Designing a nanobody against an acyl carrier protein

The nanobody covers a mostly helical surface of an acyl carrier protein from Pseudonocardiaceae, where small hydrophobic patches lie among charged side chains and a loop runs along one edge. All structures and binding effects described here are computed, and none has been measured.

Target sequence: MTARLREILVDLLDLDRELADTDGRHTVEDWNSLAHVRIVHALETEFAVRLPDWVLTADRITVAELAKLIESA

Starting nanobody: QVQLQESGGGLVQAGGSLRLSCAASRSIDNSYLMNWYRQPPGMQRELVATISSDGRIYYADSVKGRFTISRDRARNTVYLQMNSLKPEDTGVYYCNAFVVNRARRTYTDYWGQGTQVTVSS

Here is the predicted structure of the unmutated complex.
């Protein structure tokens, strides 16, 4: 699950490095509001889940927090 | 595969209203996100509003409370109702569909050609 989550993030953010569990909107420069909306949509589609509405507006959310939300969804 | 056509732009006085439409050439399945973007003169394109296939909505802070995104599934059309328009809202408005192909693990963007909105003071 976490590996696939990271693959989606790397793809949508066009990154050339690995993401740590502590990475998120506050640590990745190109992870702006436009990218975030696309990421949330891709995660919901890929994992067949619906994330809570507050996630769309979260300014500070990490890879680990996203993984936990997907697992509990 | 999907063609998008915007309409409804024009010239309007500050404080006025416009309704933009984005007609899709076919019904879009549950793997899409429909967006309105705008490009102000001399600036980069910015997200204005988004609506997901299940009806989830997001607005940029600059337009919250003034703009409303909606969808008519029967007509394959997404709308942007723009009220209390300001000169800062001037720009070319683009409709965008962001589609996730789950089987291929690919992402595709479809873009309309844009419609001009000019808000005079």
């Amino acid at each position: 699950m976490t590996a696939r989550l990271r693959e989606i993030l790397v793809d949508l953010l066009d990154l050339d490095r690995e993401l740590a569990d502590t990475d998120g909107r506050h640590t990745v420069e190109d992870w702006n509001s436009l990218a975030h909306v696309r990421i949330v949509h891709a995660l919901e589609t890929e994992f067949a889940v619906r994330l809570p509405d507050w996630v769309l507006t979260a300014d500070r959310i990490t890879v680990a927090e996203l993984a936990k939300l997907i697992e509990s969804a | 595969q999907v063609q998008l056509q915007e309409s409804g732009g024009g010239l309007v006085q500050a404080g006025g209203s416009l309704r933009l439409s984005c007609a899709a050439s076919r019904s879009i399945d549950n793997s899409y996100l429909m967006n309105w973007y705008r490009q102000p003169p001399g600036m980069q394109r910015e997200l204005v509003a988004t609506i997901s296939s299940d009806g989830r909505i997001y607005y940029a802070d600059s337009v919250k409370g003034r703009f409303t995104i909606s969808r008519d599934r029967a007509r394959n059309t997404v709308y942007l109702q723009m009220n209390s328009l300001k000169p800062e809202d001037t720009g070319v408005y683009y409709c965008n569909a962001f589609v996730v192909n789950r089987a291929r693990r690919t992402y595709t963007d479809y873009w309309g050609q844009g419609t001009q909105v000019t808000v005079s003071s």

Residues are numbered sequentially along each chain, without an antibody numbering scheme. Mutations always belong to the nanobody, and target residues are marked as such. Each variant is made from, and compared with, the working design, meaning the best one so far.

Variant 1. F98K and R102P alter CDR3, where F98 rests against target L12, R38 and H41, and R102 hydrogen-bonds to the backbone of target E46. Is this variant predicted to bind worse than the working design? Result: Yes, far worse, with no reliable placement on the target. A lysine beside target R38 may be repelled, and proline may distort the loop.

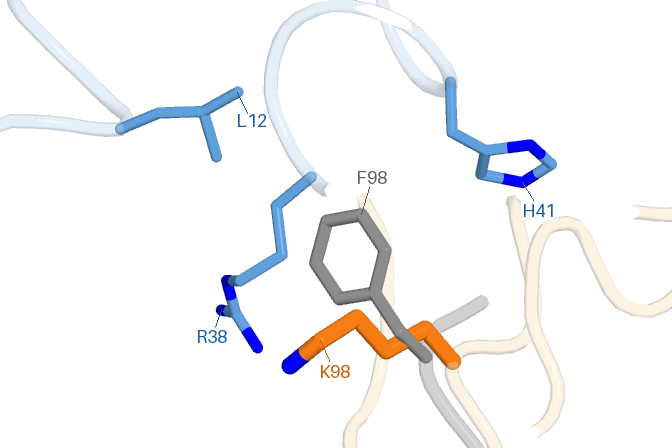
F98K, laid onto the earlier pose, is shown near target L12, R38 and H41, with the old side chain gray, the new one orange and target residues blue. The close-ups each come from a single predicted structure, whose polar contacts are dashed; the text counts only contacts that most of the models share.

Variant 2. R56S removes a CDR2 arginine that forms salt bridges with target E44 and D53 and hydrogen-bonds to the backbone of target L51 and P52. R102L replaces the arginine bonded to target E46. Does the pair weaken predicted binding? Result: Yes, it does. S56 only grazes target R50 and D53, while L102 lies against target T45 and E46. That packing probably cannot repay the lost polar bonds.

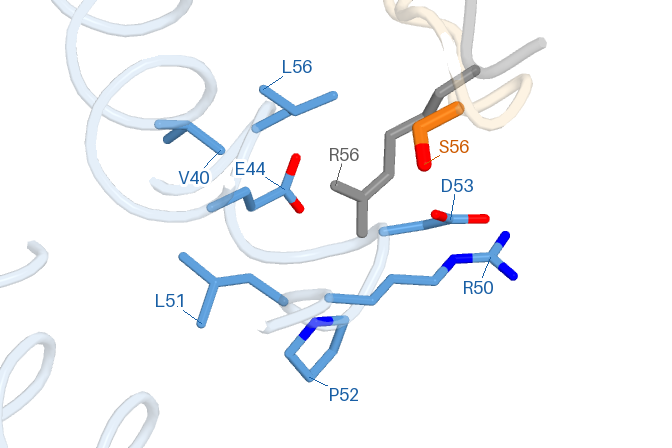
R56S is shown with target E44, R50, D53 and L56.

Variant 3. Y32F changes a CDR1 residue that just brushes target H41. In CDR3, V100I enlarges a contact with target A42 and T45, and R105K changes the arginine lying against target R4. What is the expected binding outcome? Result: Probably unchanged binding, so the working design stays. I100 also reaches target H41, F32 remains marginal, and K105 still sits near a like charge. These conservative swaps seem to preserve the existing chemistry.

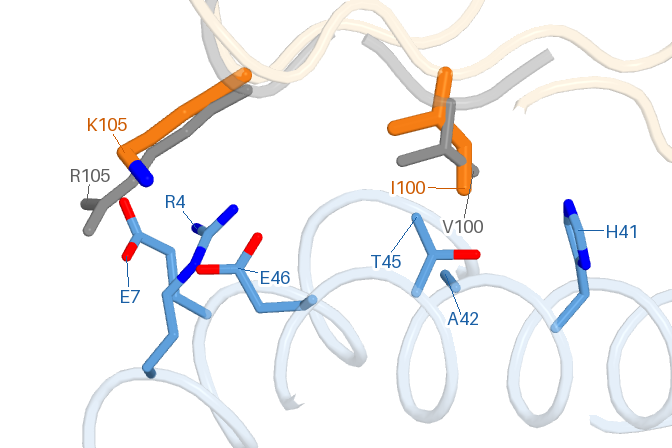
V100I and R105K are shown with target R4, H41, A42 and T45.

Variant 4. F98V, V100N and Y107S all fall in CDR3. F98 and V100 cover the target helix from R38 to T45, and Y107 touches target D11, L12 and A42. Is this variant predicted to bind worse than the working design? Result: Yes, much worse, and its position is uncertain. Shrinking both rings and making the valine polar likely strips away much of the hydrophobic contact.

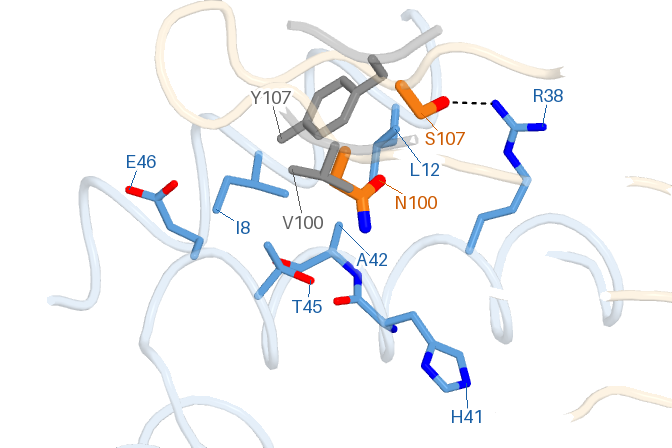
Y107S and V100N are shown with target L12, A42, T45 and E46.

Variant 5. D54E lengthens the CDR2 acid paired with target R50, and R56E reverses the charge facing target E44 and D53. Do these mutations weaken predicted binding? Result: No, binding looks unaffected, and the working design is retained. E54 makes no lasting contact, but E56 takes over the salt bridge to target R50, despite lying near target E44. The mixed charges of this patch may let it accept either sign.

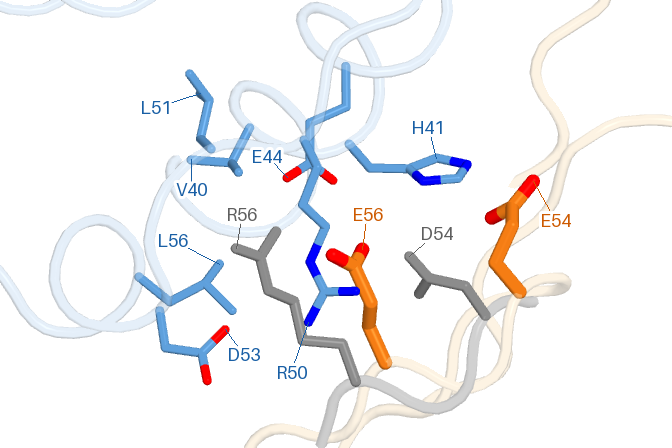
R56E and D54E are shown with target E44, R50 and D53.

Variant 6. R56L replaces the arginine bridging target E44 and D53, Y107T removes the ring on target L12 and A42, and D109G deletes the CDR3 acid paired with target R38. What is the expected binding outcome? Result: Probably greatly diminished binding, as no dependable pose emerges. Giving up salt bridges and packing in separate places may leave too little to hold the nanobody.

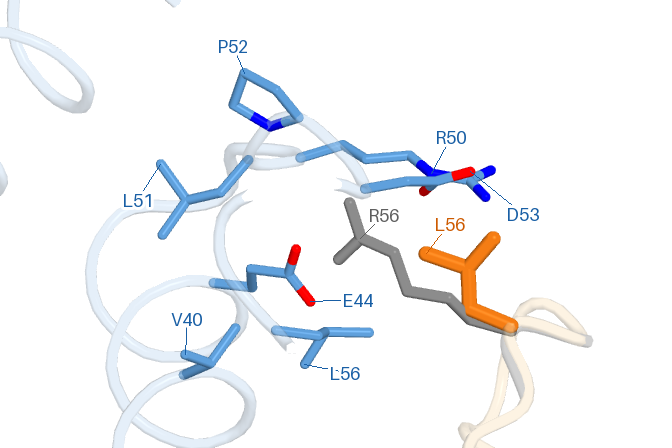
R56L, laid onto the earlier pose, is shown with target E44, R50 and D53.

Variant 7. Y32L and L33V shrink CDR1 residues, the first skimming target H41 and the second resting on target V37 and H41. Y107V shrinks the contact with target D11, L12 and A42. Is this variant predicted to bind worse than the working design? Result: Yes, by a wide margin, without a settled pose. The replacements are all hydrophobic, so lost reach and shape are plausible causes.

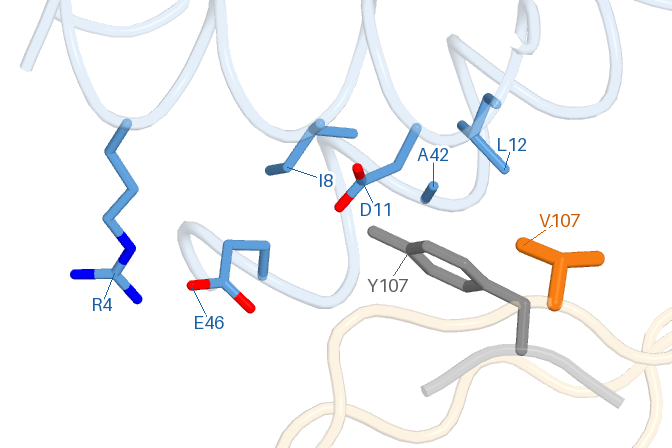
Y107V is shown with target D11, L12 and A42.

Variant 8. S31T changes a CDR1 residue whose backbone hydrogen-bonds to target H41. F98I replaces the ring on target L12, R38 and H41, and D109E lengthens the partner of target R38. Do they weaken predicted binding? Result: Yes, severely, and the model cannot place the nanobody with confidence. Each swap keeps its broad chemical class, which suggests that exact shape matters at one or more of these positions.

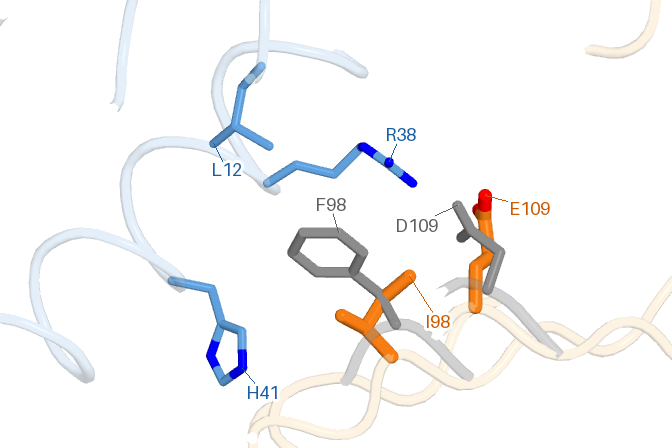
F98I and D109E, laid onto the earlier pose, are shown with target L12, R38 and H41.

Variant 9. S31D adds an acid beside target H41, while F98V and Y107N remove the rings that share target L12. What is the expected binding outcome? Result: Probably much diminished binding, with no trustworthy pose. As in variant 4, uncovering the patch around target L12 is a likely cause, though S31D may contribute.

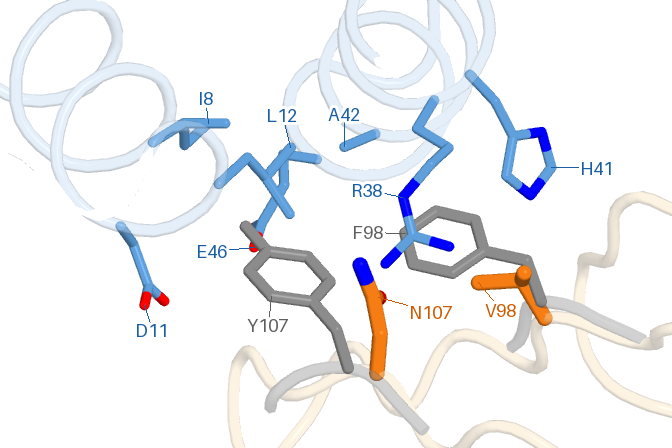
Y107N and F98V, laid onto the earlier pose, are shown with target L12, R38, H41 and A42.

Variant 10. Y32R puts a positive charge at the marginal contact with target H41, and Y107D puts a negative one where the ring meets target D11, L12 and A42. Is this variant predicted to bind worse than the working design? Result: Yes, worse. R32 still hardly meets the target, while D107 loses the packing and sits near target D11. Repulsion and lost coverage there seem the likelier explanation.

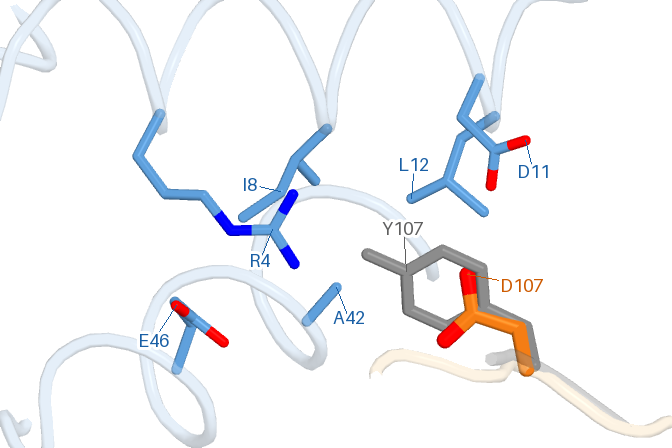
Y107D is shown with target D11, L12 and A42.

Variant 11. Y32R, at the fringe of target H41, now comes with D109L, which replaces the acid paired with target R38. Does this combination weaken predicted binding? Result: Yes, greatly, leaving the pose unresolved. Leucine cannot balance the charge of target R38, which may explain the loss, although Y32R is not tested alone.

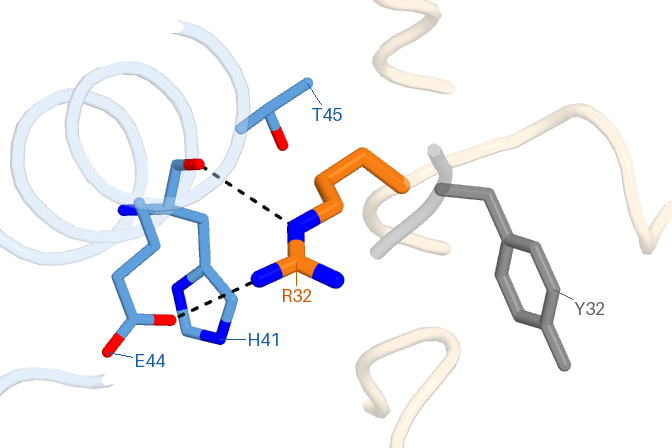
Y32R is shown with target H41, E44 and T45.

Variant 12. S31R and L33Y enlarge CDR1, where the backbone of S31 bonds to target H41 and L33 lies on target V37 and H41. What is the expected binding outcome? Result: Probably improved binding, and this becomes the working design. R31 rests on target T45, while Y33 packs against target H41 and hydrogen-bonds to target E44. Nanobody N35 gains a bond to target H41, L47 reaches target L56 and F98 reaches target A42, though R102 loses its backbone bond and Y58 leaves target T57. Tyrosine plausibly suits this spot by offering both a flat ring and a polar tip.

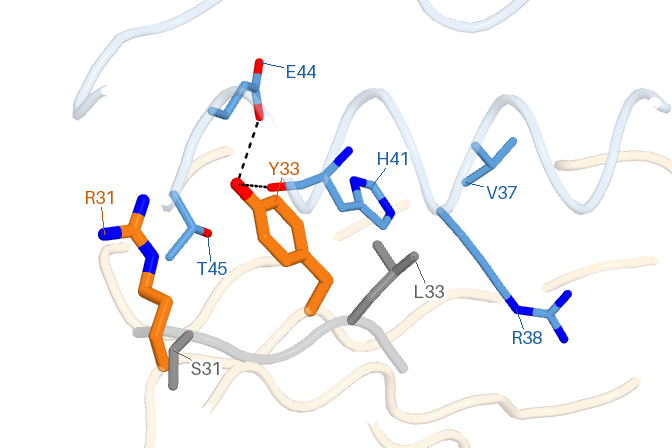
L33Y and S31R are shown with target V37, H41, E44 and T45.

Variant 13. Y107F removes the hydroxyl from a ring that now covers target L12 and A42 and hydrogen-bonds to target E46. D109N neutralizes the partner of target R38. Is this variant predicted to bind worse than the working design? Result: Yes, far worse. Both new residues keep their packing, but the hydrogen bond and salt bridge disappear. Shape alone therefore seems insufficient at one or both positions.

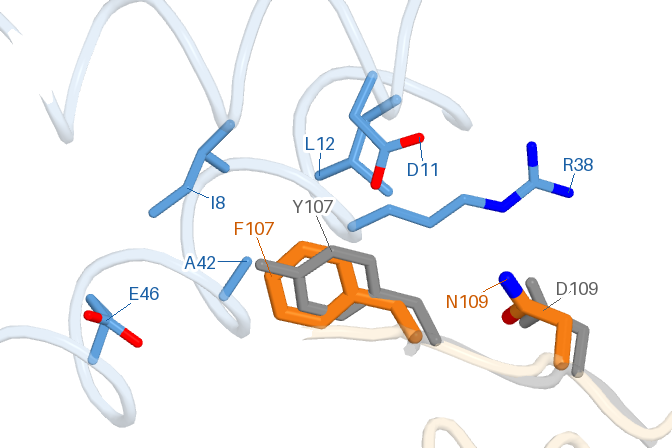
Y107F and D109N are shown with target L12, R38, A42 and E46.

Variant 14. Y33L restores leucine in place of the tyrosine on target H41 and E44, and R56S shortens the arginine bridging target E44 and D53. Does the pair weaken predicted binding? Result: Yes, sharply, and the nanobody shifts. L33 returns to target V37 and H41, S56 bonds to target R50, and D54 and R102 recover their original partners. The contacts that N35, L47 and F98 gained in variant 12 vanish. Both mutations abandon target E44, a plausible source of the loss.

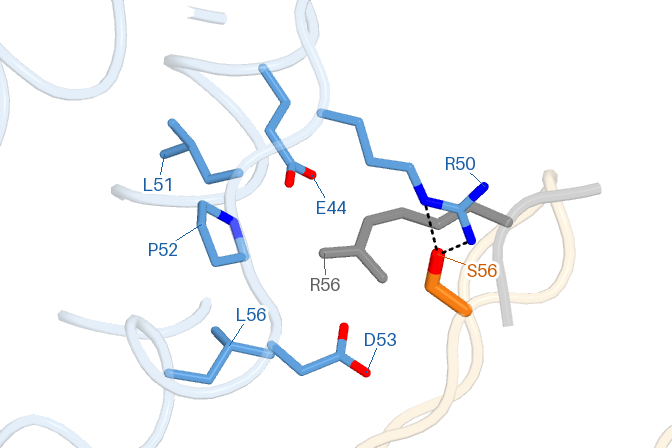
R56S is shown with target E44, R50 and D53.

Variant 15. R31S restores serine where arginine rests on target T45. R56K swaps the base that meets target E44, R50 and D53, and Y58S removes a CDR2 ring lying on target D53 and L56. What is the expected binding outcome? Result: Probably improved binding, making this the working design. K56 keeps the salt bridge to target E44 and the bond to the backbone of target L51. S58 hydrogen-bonds to target D53, which also pairs with framework K64. Nanobody T50 meets target H41, and R102 regains its backbone bond. Smaller side chains may let CDR2 settle better, and since S31 only grazes target T45, R31 appears dispensable.

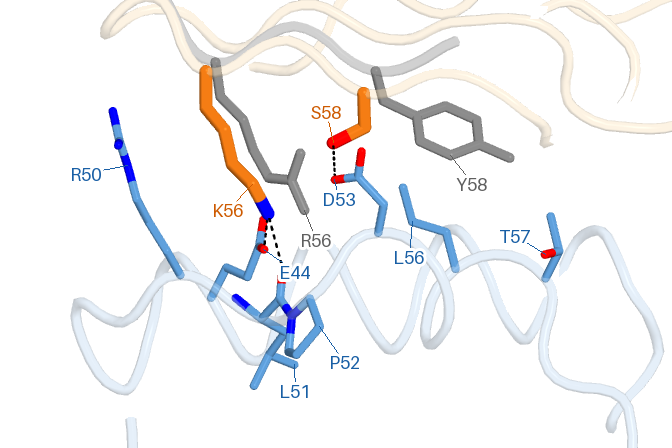
R56K and Y58S are shown with target E44, R50, L51, D53 and L56.

Variant 16. F98Y adds a hydroxyl to the ring on target R38, H41 and A42, and V100S makes the contact with target T45 small and polar. Is this variant predicted to bind worse than the working design? Result: Yes, much worse, with no convincing pose. The hydroxyl may crowd a snug site, or serine may give up useful packing.

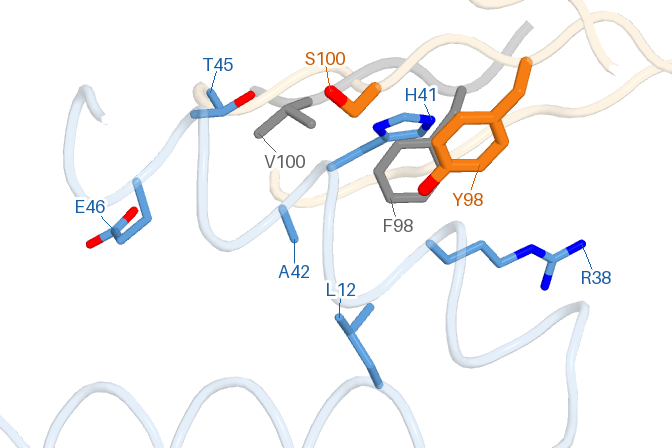
F98Y and V100S are shown with target R38, H41, A42 and T45.

Variant 17. T50H enlarges the CDR2 residue touching target H41, and Y107T removes the tyrosine that covers target L12 and A42 and bonds to target E46. Do they weaken predicted binding? Result: Yes, heavily, and the placement becomes uncertain. Threonine probably cannot span the tyrosine's contacts, and histidine may crowd target H41.

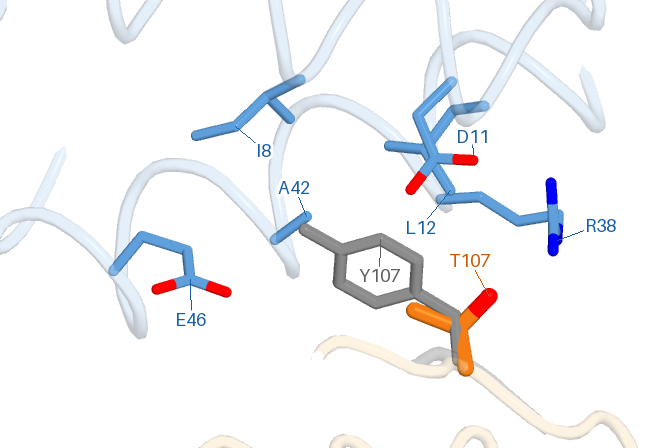
Y107T, laid onto the earlier pose, is shown with target L12, A42 and E46.

Variant 18. K56D reverses the charge paired with target E44, and V100N puts an amide at the contact with target T45. What is the expected binding outcome? Result: Probably diminished binding. D56 merely lies against target R50, and N100 still touches target T45. I57 and S58 gain bonds to target R50, but R102 loses target T45 and E46, and R105 loses a salt bridge to target E7. Unlike E56 in variant 5, this shorter acid forms no replacement salt bridge, which may account for part of the drop.

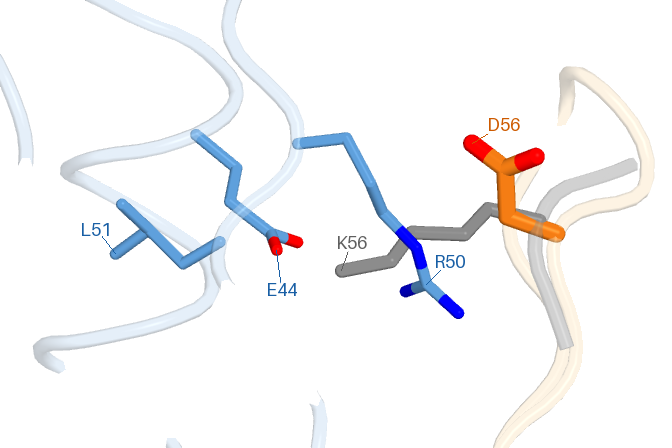
K56D is shown with target E44, R50 and L51.

Variant 19. K56Y replaces the lysine bound to target E44 and L51, Y59D changes a CDR2 residue that brushes target D53, and V100W enlarges the contact with target T45. Is this variant predicted to bind worse than the working design? Result: Yes, worse. Y56 hydrogen-bonds to target D53, and W100 spreads over target I8, L12, A42 and T45 and bonds to target E46. However, the salt bridge to target E44 is gone, D59 faces the like charge of target D53, and Y107 leaves target A42. These costs seem to outweigh the added contact.

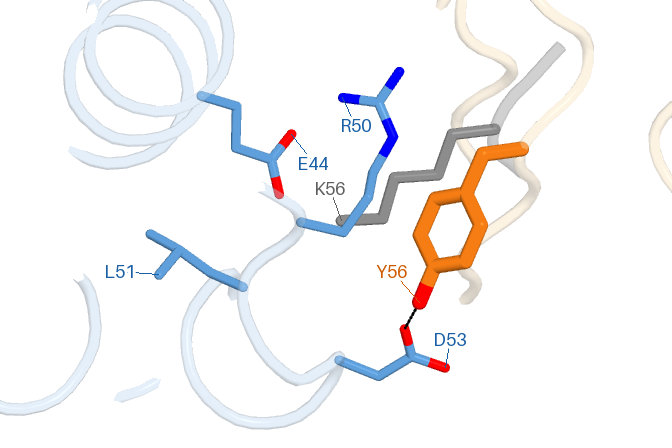
K56Y is shown with target E44, R50, L51 and D53.

The best design overall is variant 15, which carries L33Y, R56K and Y58S relative to the start. It is predicted to bind far better than the starting nanobody, and its modelled interface is confident.

Final nanobody: QVQLQESGGGLVQAGGSLRLSCAASRSIDNSYYMNWYRQPPGMQRELVATISSDGKISYADSVKGRFTISRDRARNTVYLQMNSLKPEDTGVYYCNAFVVNRARRTYTDYWGQGTQVTVSS

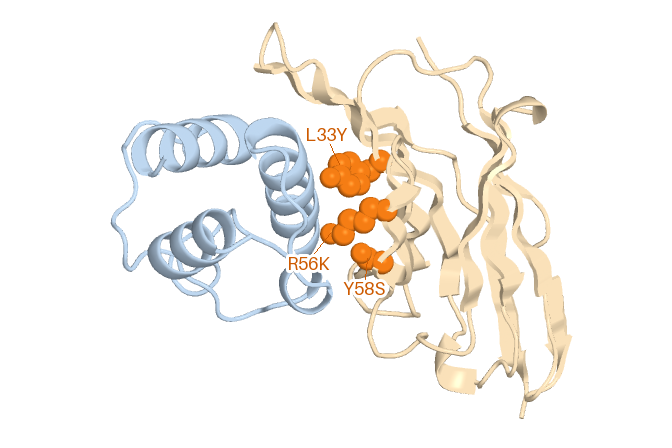
The final complex is shown with the target pale blue, the nanobody pale orange and the side chains that differ from the start as orange spheres.

What does this target want from a binder? Because the mutations come in groups, any single position's role is an inference. The predictions favor aromatic cover of the central helix, with F98 on target R38, H41 and A42, and Y107 on target L12 and A42 with its hydroxyl reaching target E46. They also favor the short acid D109 opposite target R38. Every variant that changes any of these positions fares worse, even when the swaps are conservative.

Around target H41, the predictions favor Y33, which also bonds to target E44, supported by N35 and T50. Position 100 suits a modest hydrophobic residue, valine or isoleucine, against target T45, and framework Y37, L47 and W111 cover target L34, V37 and L56. At the charged edge, the favored arrangement is K56 toward target E44, with a small polar S58 and K64 toward target D53, although glutamate at 56 is tolerated in one combination.

The changes to avoid, on these predictions, are shrinking the CDR3 rings, removing the charge at 109, placing an acid beside target D11 or D53, and trading a salt bridge for bulk alone.